# Mutating a minibinder against a Streptomyces HAD family hydrolase

A histidine sits between two arginines in a loop of the target, a HAD family hydrolase from Streptomyces. Both helices of a 65-residue minibinder meet this histidine, and the interface continues across a strand and a leucine-rich helix to the end of the target chain.

Target sequence: MAYFDLGETLVHSAADGSMRYAPGAAEHLRALRARHIPVGLITNVPSSWGSTDAERAAALRKVVDEEWTDSAPFAWSDFDDRILTPRTEAERKPAPVLWERAREAAGDCRVVFQGENAEEVRTAGSLGYVAYQVARAHRPAYLPPRLIALLAHLP

Starting binder: HIITKKRADEAVALMNRYQRRFDRIIAKVDKAEKDGDKKSAARLSKKSWATFDEMVDSIFDLAAQ

Here is the predicted structure of the unmutated complex.
């Protein structure tokens, strides 16, 4: 199971507010899909955007799709119902609750988290995640899909 | 093939040790770039990429045991 932050991890927001895939994100998601690796989101959507995870996810999708300028649509269907958002403002990352919910949903398997924020990556790692800070210079922007496949199947 | 929990914990721990090594190497690249030391920056950047490859190989080797 592989969870991502959304902003500046998979989706780049330009200064004019337009949105597109972050560099390499579309290819990375395609490679995970080809390997049948389930993906999810852990993203700090404002808790006021809805009273349920589904409502907040729908609001997030509407905001992103309205500003979307990439030729390929964002791959919402890959994430299915695995979009975790704060139910209150106190639950926002780096508070641990979203990662705790994602781990519970994953059962006995290890969970991978990739994000751009160093504090969130460090927090996920402290909670037992395989955590990787994306978009760092001098190394790959994302973990190699074959390594994610191995790590996501660890007990 | 199913790996034991102990070996899985070892693989995660190994990856975490490499992540700390990356932090140290990248900090040295940043310093060399600030100092205008292009030769050291290039060498350290190459070391970072090589360390990433080493991490991947080491995790796969551990999982194969």
């Amino acid at each position: 199971m592989a969870y991502f932050d959304l902003g500046e991890t998979l989706v780049h927001s330009a200064a004019d507010g337009s949105m597109r895939y972050a560099p390499g994100a579309a290819e990375h998601l395609r490679a995970l899909r080809a390997r049948h690796i389930p993906v999810g989101l852990i993203t700090n959507v404002p808790s006021s955007w809805g009273s349920t995870d589904a409502e907040r996810a729908a609001a997030l999708r509407k905001v992103v799709d309205e500003e979307w300028t990439d030729s390929a649509p964002f791959a919402w269907s890959d994430f299915d119902d695995r979009i975790l958002t704060p139910r209150t403002e106190a639950e926002r990352k780096p508070a641990p609750v979203l990662w705790e919910r994602a781990r519970e949903a994953a059962g006995d398997c290890r969970v991978v988290f990739q994000g751009e924020n160093a504090e969130e990556v460090r927090t996920a790692g402290s909670l037992g995640y395989v955590a990787y800070q994306v978009a760092r210079a001098h190394r790959p922007a994302y973990l190699p899909p074959r390594l994610i496949a191995l790590l996501a199947h660890l007990p | 093939h199913i790996i034991t929990k102990k070996r899985a914990d070892e693989a995660v721990a190994l990856m975490n040790r490499y992540q700390r090594r990356f932090d140290r190497i990248i900090a040295k690249v940043d310093k060399a770039e600030k100092d205008g030391d292009k030769k050291s920056a290039a060498r350290l950047s190459k070391k970072s990429w090589a360390t990433f490859d080493e991490m991947v190989d080491s995790i796969f080797d551990l999982a194969a045991q």

Structures and binding changes alike are computed rather than measured, reflecting how a prediction model rates each mutant's interface. Each mutant is made from the incumbent, the best design so far. Residues numbered up to 65 below are the binder's, and those from 110 upward are the target's.

## Phenylalanine 52 to isoleucine, phenylalanine 60 to valine

The modelled interface deteriorates sharply from the starting design. On the binder's second helix, Ile52 keeps Pro140 and gains Arg139 but loses Tyr132, Leu143 and Pro144. Val60 only grazes Leu150, where phenylalanine also covers Arg146 and Leu147. The smaller side chains probably leave both patches underfilled.

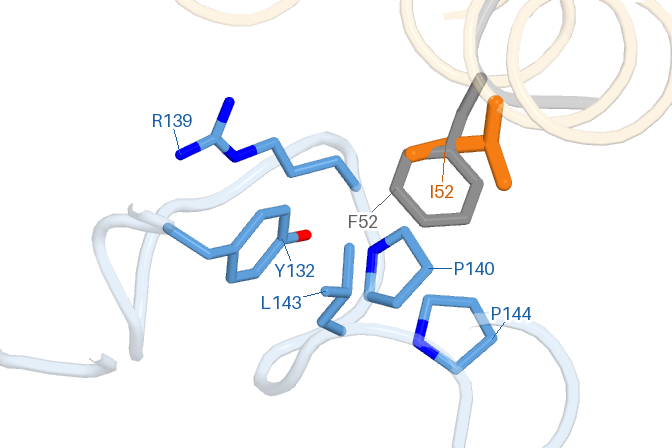
Phenylalanine 52 (gray) to isoleucine (orange), with target Tyr132, Pro140 and Pro144 (blue). The close-ups each come from a single predicted structure, whose polar contacts are dashed; the description keeps to bonds found in a majority of the models.

## Alanine 8 to leucine, methionine 15 to valine, isoleucine 26 to threonine, serine 45 to phenylalanine

This mutant is expected to be a weaker binder. Leu8 trades Leu154 and Pro155 for Arg110 and Leu151, Val15 loses Leu143, and Phe45 gives up a hydrogen bond to His138. New hydrogen bonds from Thr26 to His138 and Arg139 apparently do not compensate.

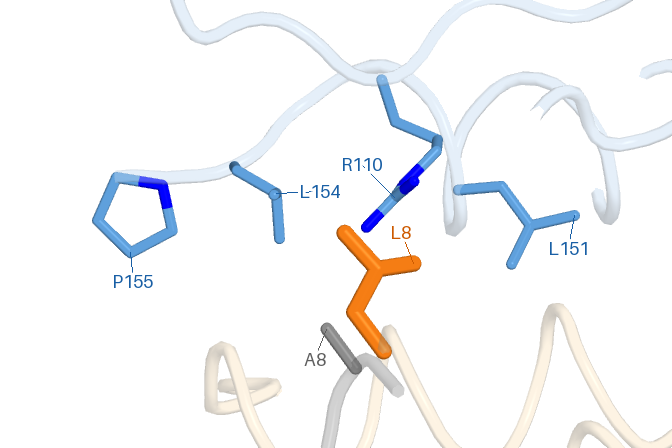
Alanine 8 to leucine, with target Arg110, Leu151 and Leu154.

## Alanine 8 to threonine, tryptophan 49 to serine, methionine 55 to serine, valine 56 to lysine

These mutations are predicted to destabilize the complex greatly. The binder cannot be placed reliably, so contacts offer no explanation. One possibility is that lysine suits position 56 poorly, close to positive Arg146 and nonpolar Leu147.

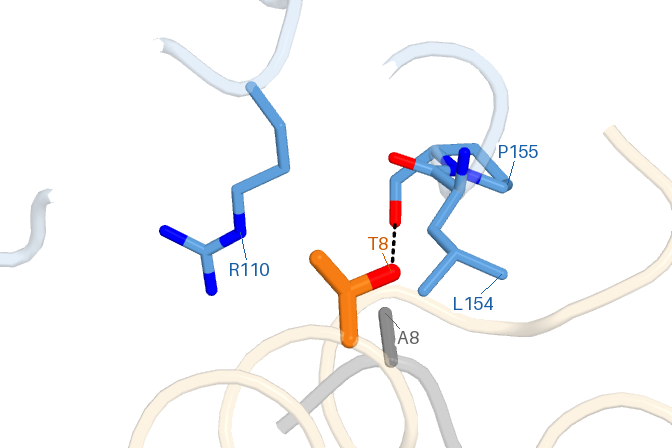
Alanine 8 to threonine, with target Arg110, Leu154 and Pro155.

## Lysine 5 to aspartate, aspartate 9 to asparagine, serine 45 to glutamine, phenylalanine 60 to leucine

Predicted binding hardly changes, and the incumbent stays. Position 9 loses its salt bridge to Arg110, and position 45 its hydrogen bond to His138. Leu60 only brushes the target helix, though Val56 now rests on Leu147, perhaps offsetting that loss.

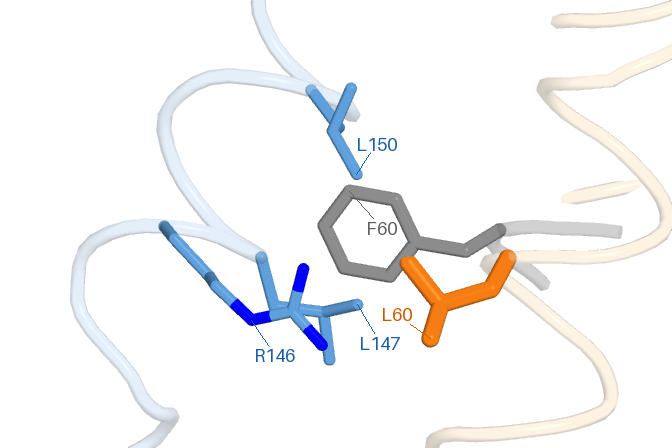
Phenylalanine 60 to leucine, with target Arg146, Leu147 and Leu150.

## Threonine 4 to methionine, phenylalanine 52 to isoleucine, isoleucine 59 to leucine, phenylalanine 60 to isoleucine

By the score, this mutant is far inferior. Met4 settles against Pro155 and Leu59 adds Leu150 and Leu151, but Ile52 holds only Pro140 and Ile60 scarcely reaches Leu150. Extra packing elsewhere seems unable to replace the two aromatic rings.

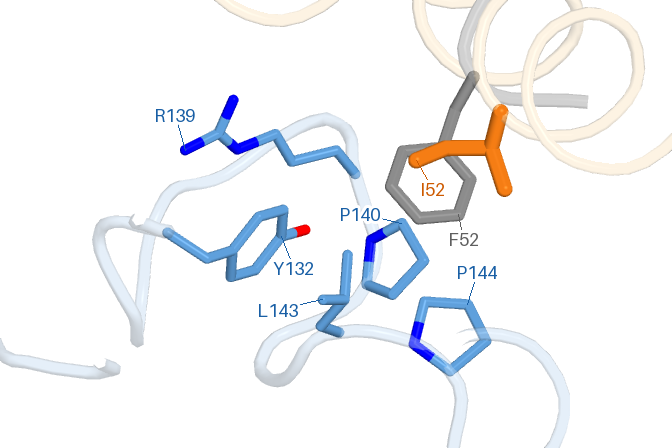
Phenylalanine 52 to isoleucine, with target Tyr132, Pro140 and Pro144.

## Glutamine 19 to methionine, phenylalanine 22 to isoleucine

The modelled interface improves greatly, and this mutant becomes the incumbent. On the first helix, Met19 exchanges hydrogen bonds to Arg139 and the Ala131 backbone for packing against Tyr132 and Arg139. Ile22 keeps its predecessor's contact with Arg139, which gains a salt bridge from Asp23 and packing from Ile26. A flexible, nonpolar chain may suit the tyrosine ring better than an amide does, but neither mutation is tested alone.

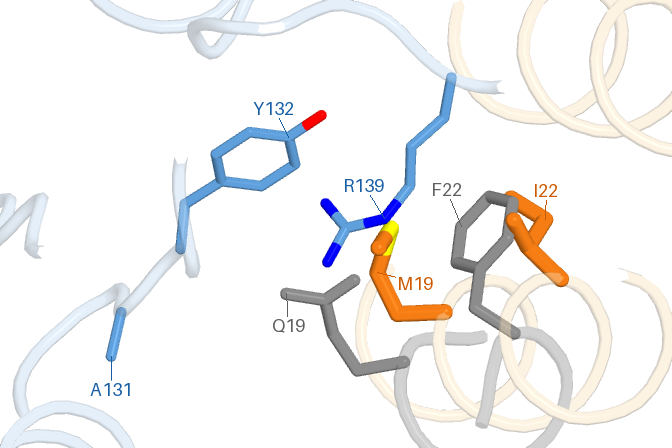
Glutamine 19 to methionine and phenylalanine 22 to isoleucine, with target Ala131, Tyr132 and Arg139.

## Valine 12 to glutamine, tryptophan 49 to asparagine

The score is about level with the new incumbent's. Where valine leans on Arg110, Gln12 hydrogen-bonds to it and to the backbone of Gly128 and Tyr129. Asn49 largely gives up tryptophan's contacts with His138, Arg139 and Pro140. The effects may cancel, or both may be small.

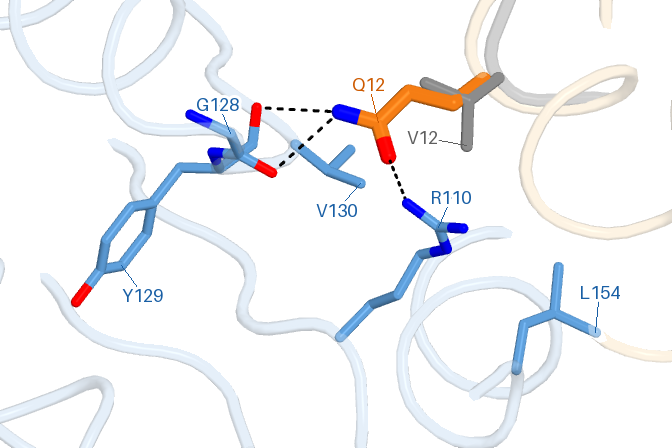
Valine 12 to glutamine, with target Arg110, Gly128 and Tyr129.

## Valine 12 to aspartate, methionine 15 to leucine, glutamate 33 to histidine, tryptophan 49 to asparagine

This combination is predicted to impair binding. Asp12 gains a salt bridge to Arg110 and position 33 stays peripheral, while Leu15 loses Leu143 and barely reaches Val130. Since the previous mutant tolerates Asn49, lost packing at position 15 is a plausible cause.

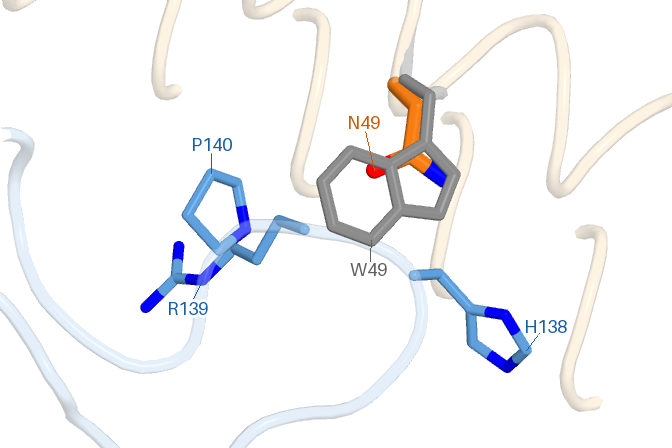
Tryptophan 49 to asparagine, with target His138, Arg139 and Pro140.

## Methionine 15 to aspartate, isoleucine 26 to threonine

The modelled interface deteriorates. Asp15 surrenders packing against Val130 and Leu143, and Thr26 withdraws from His138 and Arg139. A short, charged side chain probably fits poorly on the nonpolar surface that methionine covers.

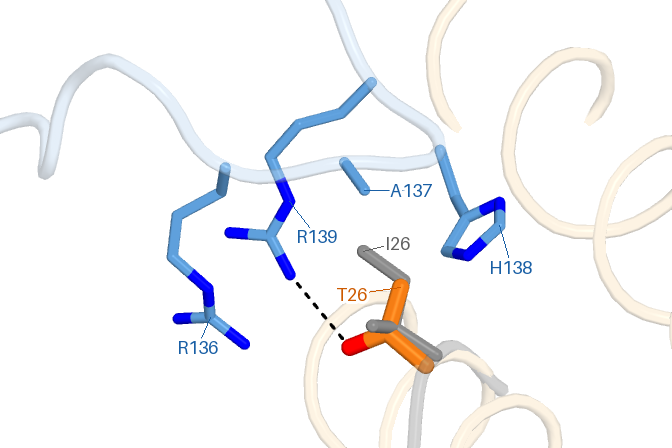
Isoleucine 26 to threonine, with target Arg136, His138 and Arg139.

## Alanine 8 to glycine, aspartate 30 to glutamate

Expected binding is essentially unchanged, so neither mutation is kept. Without a methyl group, position 8 loses Leu154 and Pro155. The longer Glu30 reaches Arg136 to form a salt bridge, possibly balancing that loss.

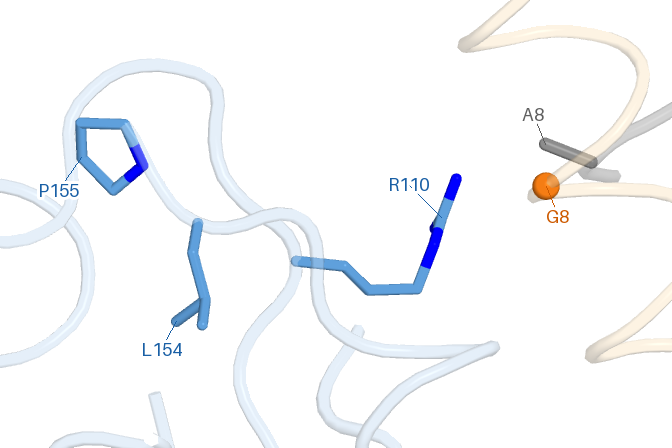
Alanine 8 to glycine, with target Arg110, Leu154 and Pro155.

## Aspartate 9 to asparagine, isoleucine 22 to glutamate, glutamate 33 to leucine, phenylalanine 52 to methionine

A much weaker binder is expected. Asn9 turns the Arg110 salt bridge into a hydrogen bond, Glu22 lies against Arg139 without pairing charges, and Leu33 remains marginal. Met52 keeps Tyr132 and Pro140 but loses Pro144, again suggesting that the ring matters, although blame may be shared.

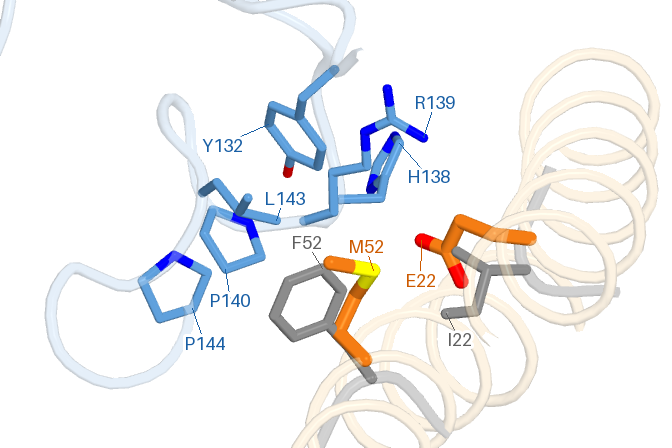
Phenylalanine 52 to methionine and isoleucine 22 to glutamate, with target Tyr132, Arg139 and Pro144.

## Aspartate 9 to leucine, phenylalanine 60 to aspartate

The pair is predicted to destabilize the complex. Leu9 loses the Arg110 salt bridge, while Asp60 forms one with Arg146 but abandons Leu147 and Leu150. An earlier mutant tolerates losing the Arg110 bridge, so placing charge beside these leucines is the likelier problem.

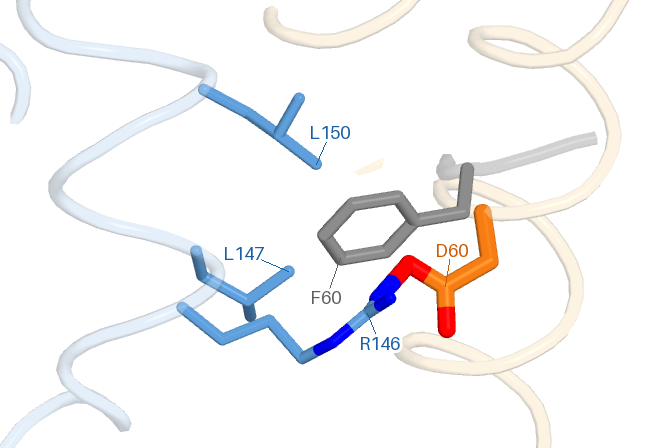
Phenylalanine 60 to aspartate, with target Arg146, Leu147 and Leu150.

## Lysine 5 to threonine, phenylalanine 52 to leucine

This mutant is inferior by the score. Thr5 removes a positive charge near Arg110, which should ease repulsion. Leu52 keeps both prolines but loses Tyr132, suggesting that it cannot span the patch as phenylalanine does.

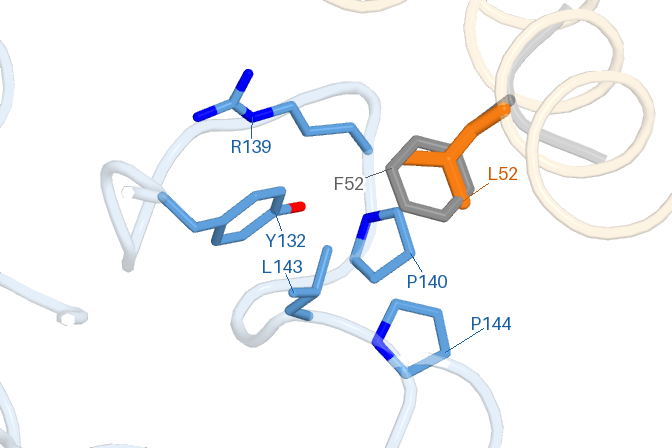
Phenylalanine 52 to leucine, with target Tyr132, Pro140 and Pro144.

## Alanine 8 to glutamine, aspartate 23 to serine

The modelled interface holds about steady, and the incumbent remains. Gln8 leaves Leu154 and Pro155 to hydrogen-bond with Arg110 and the backbone of Leu151 and His153. Ser23 loses the Arg139 salt bridge, so polar contacts shift without evident benefit.

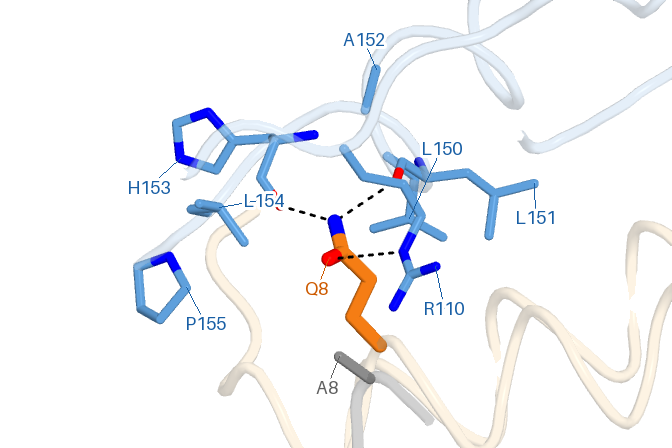
Alanine 8 to glutamine, with target Arg110, Leu151 and His153.

## Alanine 11 to isoleucine, valine 12 to isoleucine, aspartate 23 to alanine, aspartate 30 to methionine

Together these are predicted to improve binding, and all four are carried forward. Ile11 and Ile12 now both press against Leu154, Met15 adds Leu151, and Glu33 hydrogen-bonds to His138. Ala23 drops the Arg139 salt bridge, and Met30 only skims Arg136. Fuller nonpolar coverage near the target's end plausibly explains the gain, though no mutation is isolated.

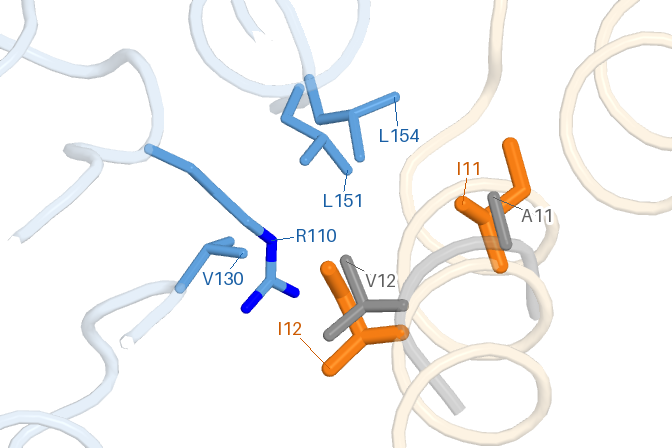
Valine 12 to isoleucine and alanine 11 to isoleucine, with target Arg110, Leu151 and Leu154.

## Glutamate 33 to glutamine, tryptophan 49 to alanine

Predicted binding stays about the same, and the incumbent stands. Gln33 loses the His138 hydrogen bond, and Ala49 sheds nearly all of tryptophan's packing against the loop. The contacts do not explain why this costs so little.

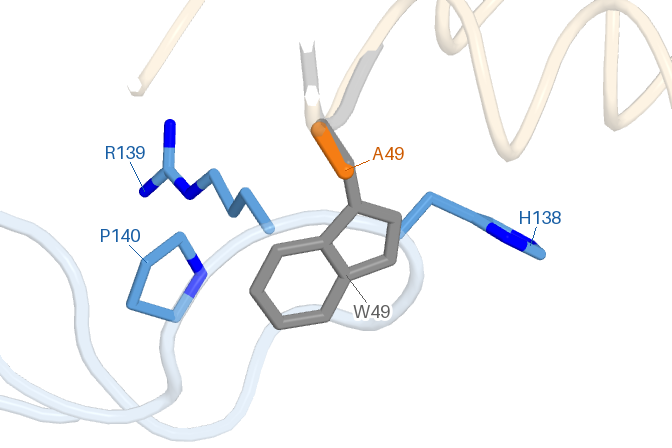
Tryptophan 49 to alanine, with target His138, Arg139 and Pro140.

## What the target wants from a binder

The best design carries Ile11, Ile12, Met19, Ile22, Ala23 and Met30. Its interface is confidently modelled and far superior to the start by the score.

Final binder: HIITKKRADEIIALMNRYMRRIARIIAKVMKAEKDGDKKSAARLSKKSWATFDEMVDSIFDLAAQ

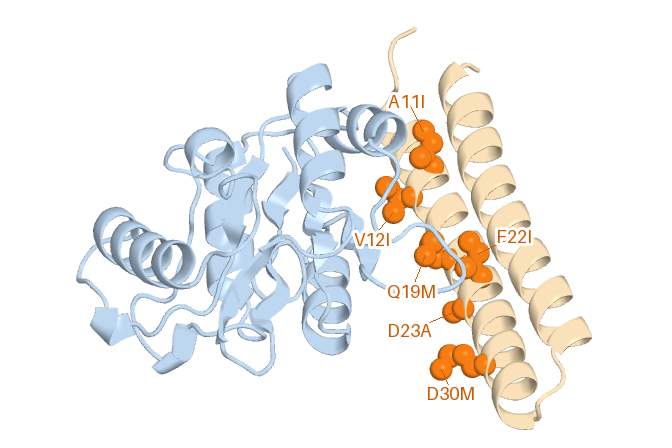
The final complex, with the target pale blue, the binder pale orange and the changed side chains as orange spheres.

The predictions favor broad nonpolar coverage. On the first helix, that means methionine at 15 against Val130, Leu143 and Leu151, methionine at 19 against Tyr132 together with isoleucine at 22, and isoleucines at 11 and 12 against Leu154. On the second, they favor phenylalanine at 52, spanning Tyr132, Pro140 and Pro144, and a large nonpolar residue at 60, where leucine is tolerated in one combination.

Trp49 and the salt bridges from positions 9 and 23 appear dispensable. Although every comparison involves several mutations, the predictions argue against replacing Phe52, shortening Met15, exchanging Ile26 for threonine, or putting charge at positions 15 and 60.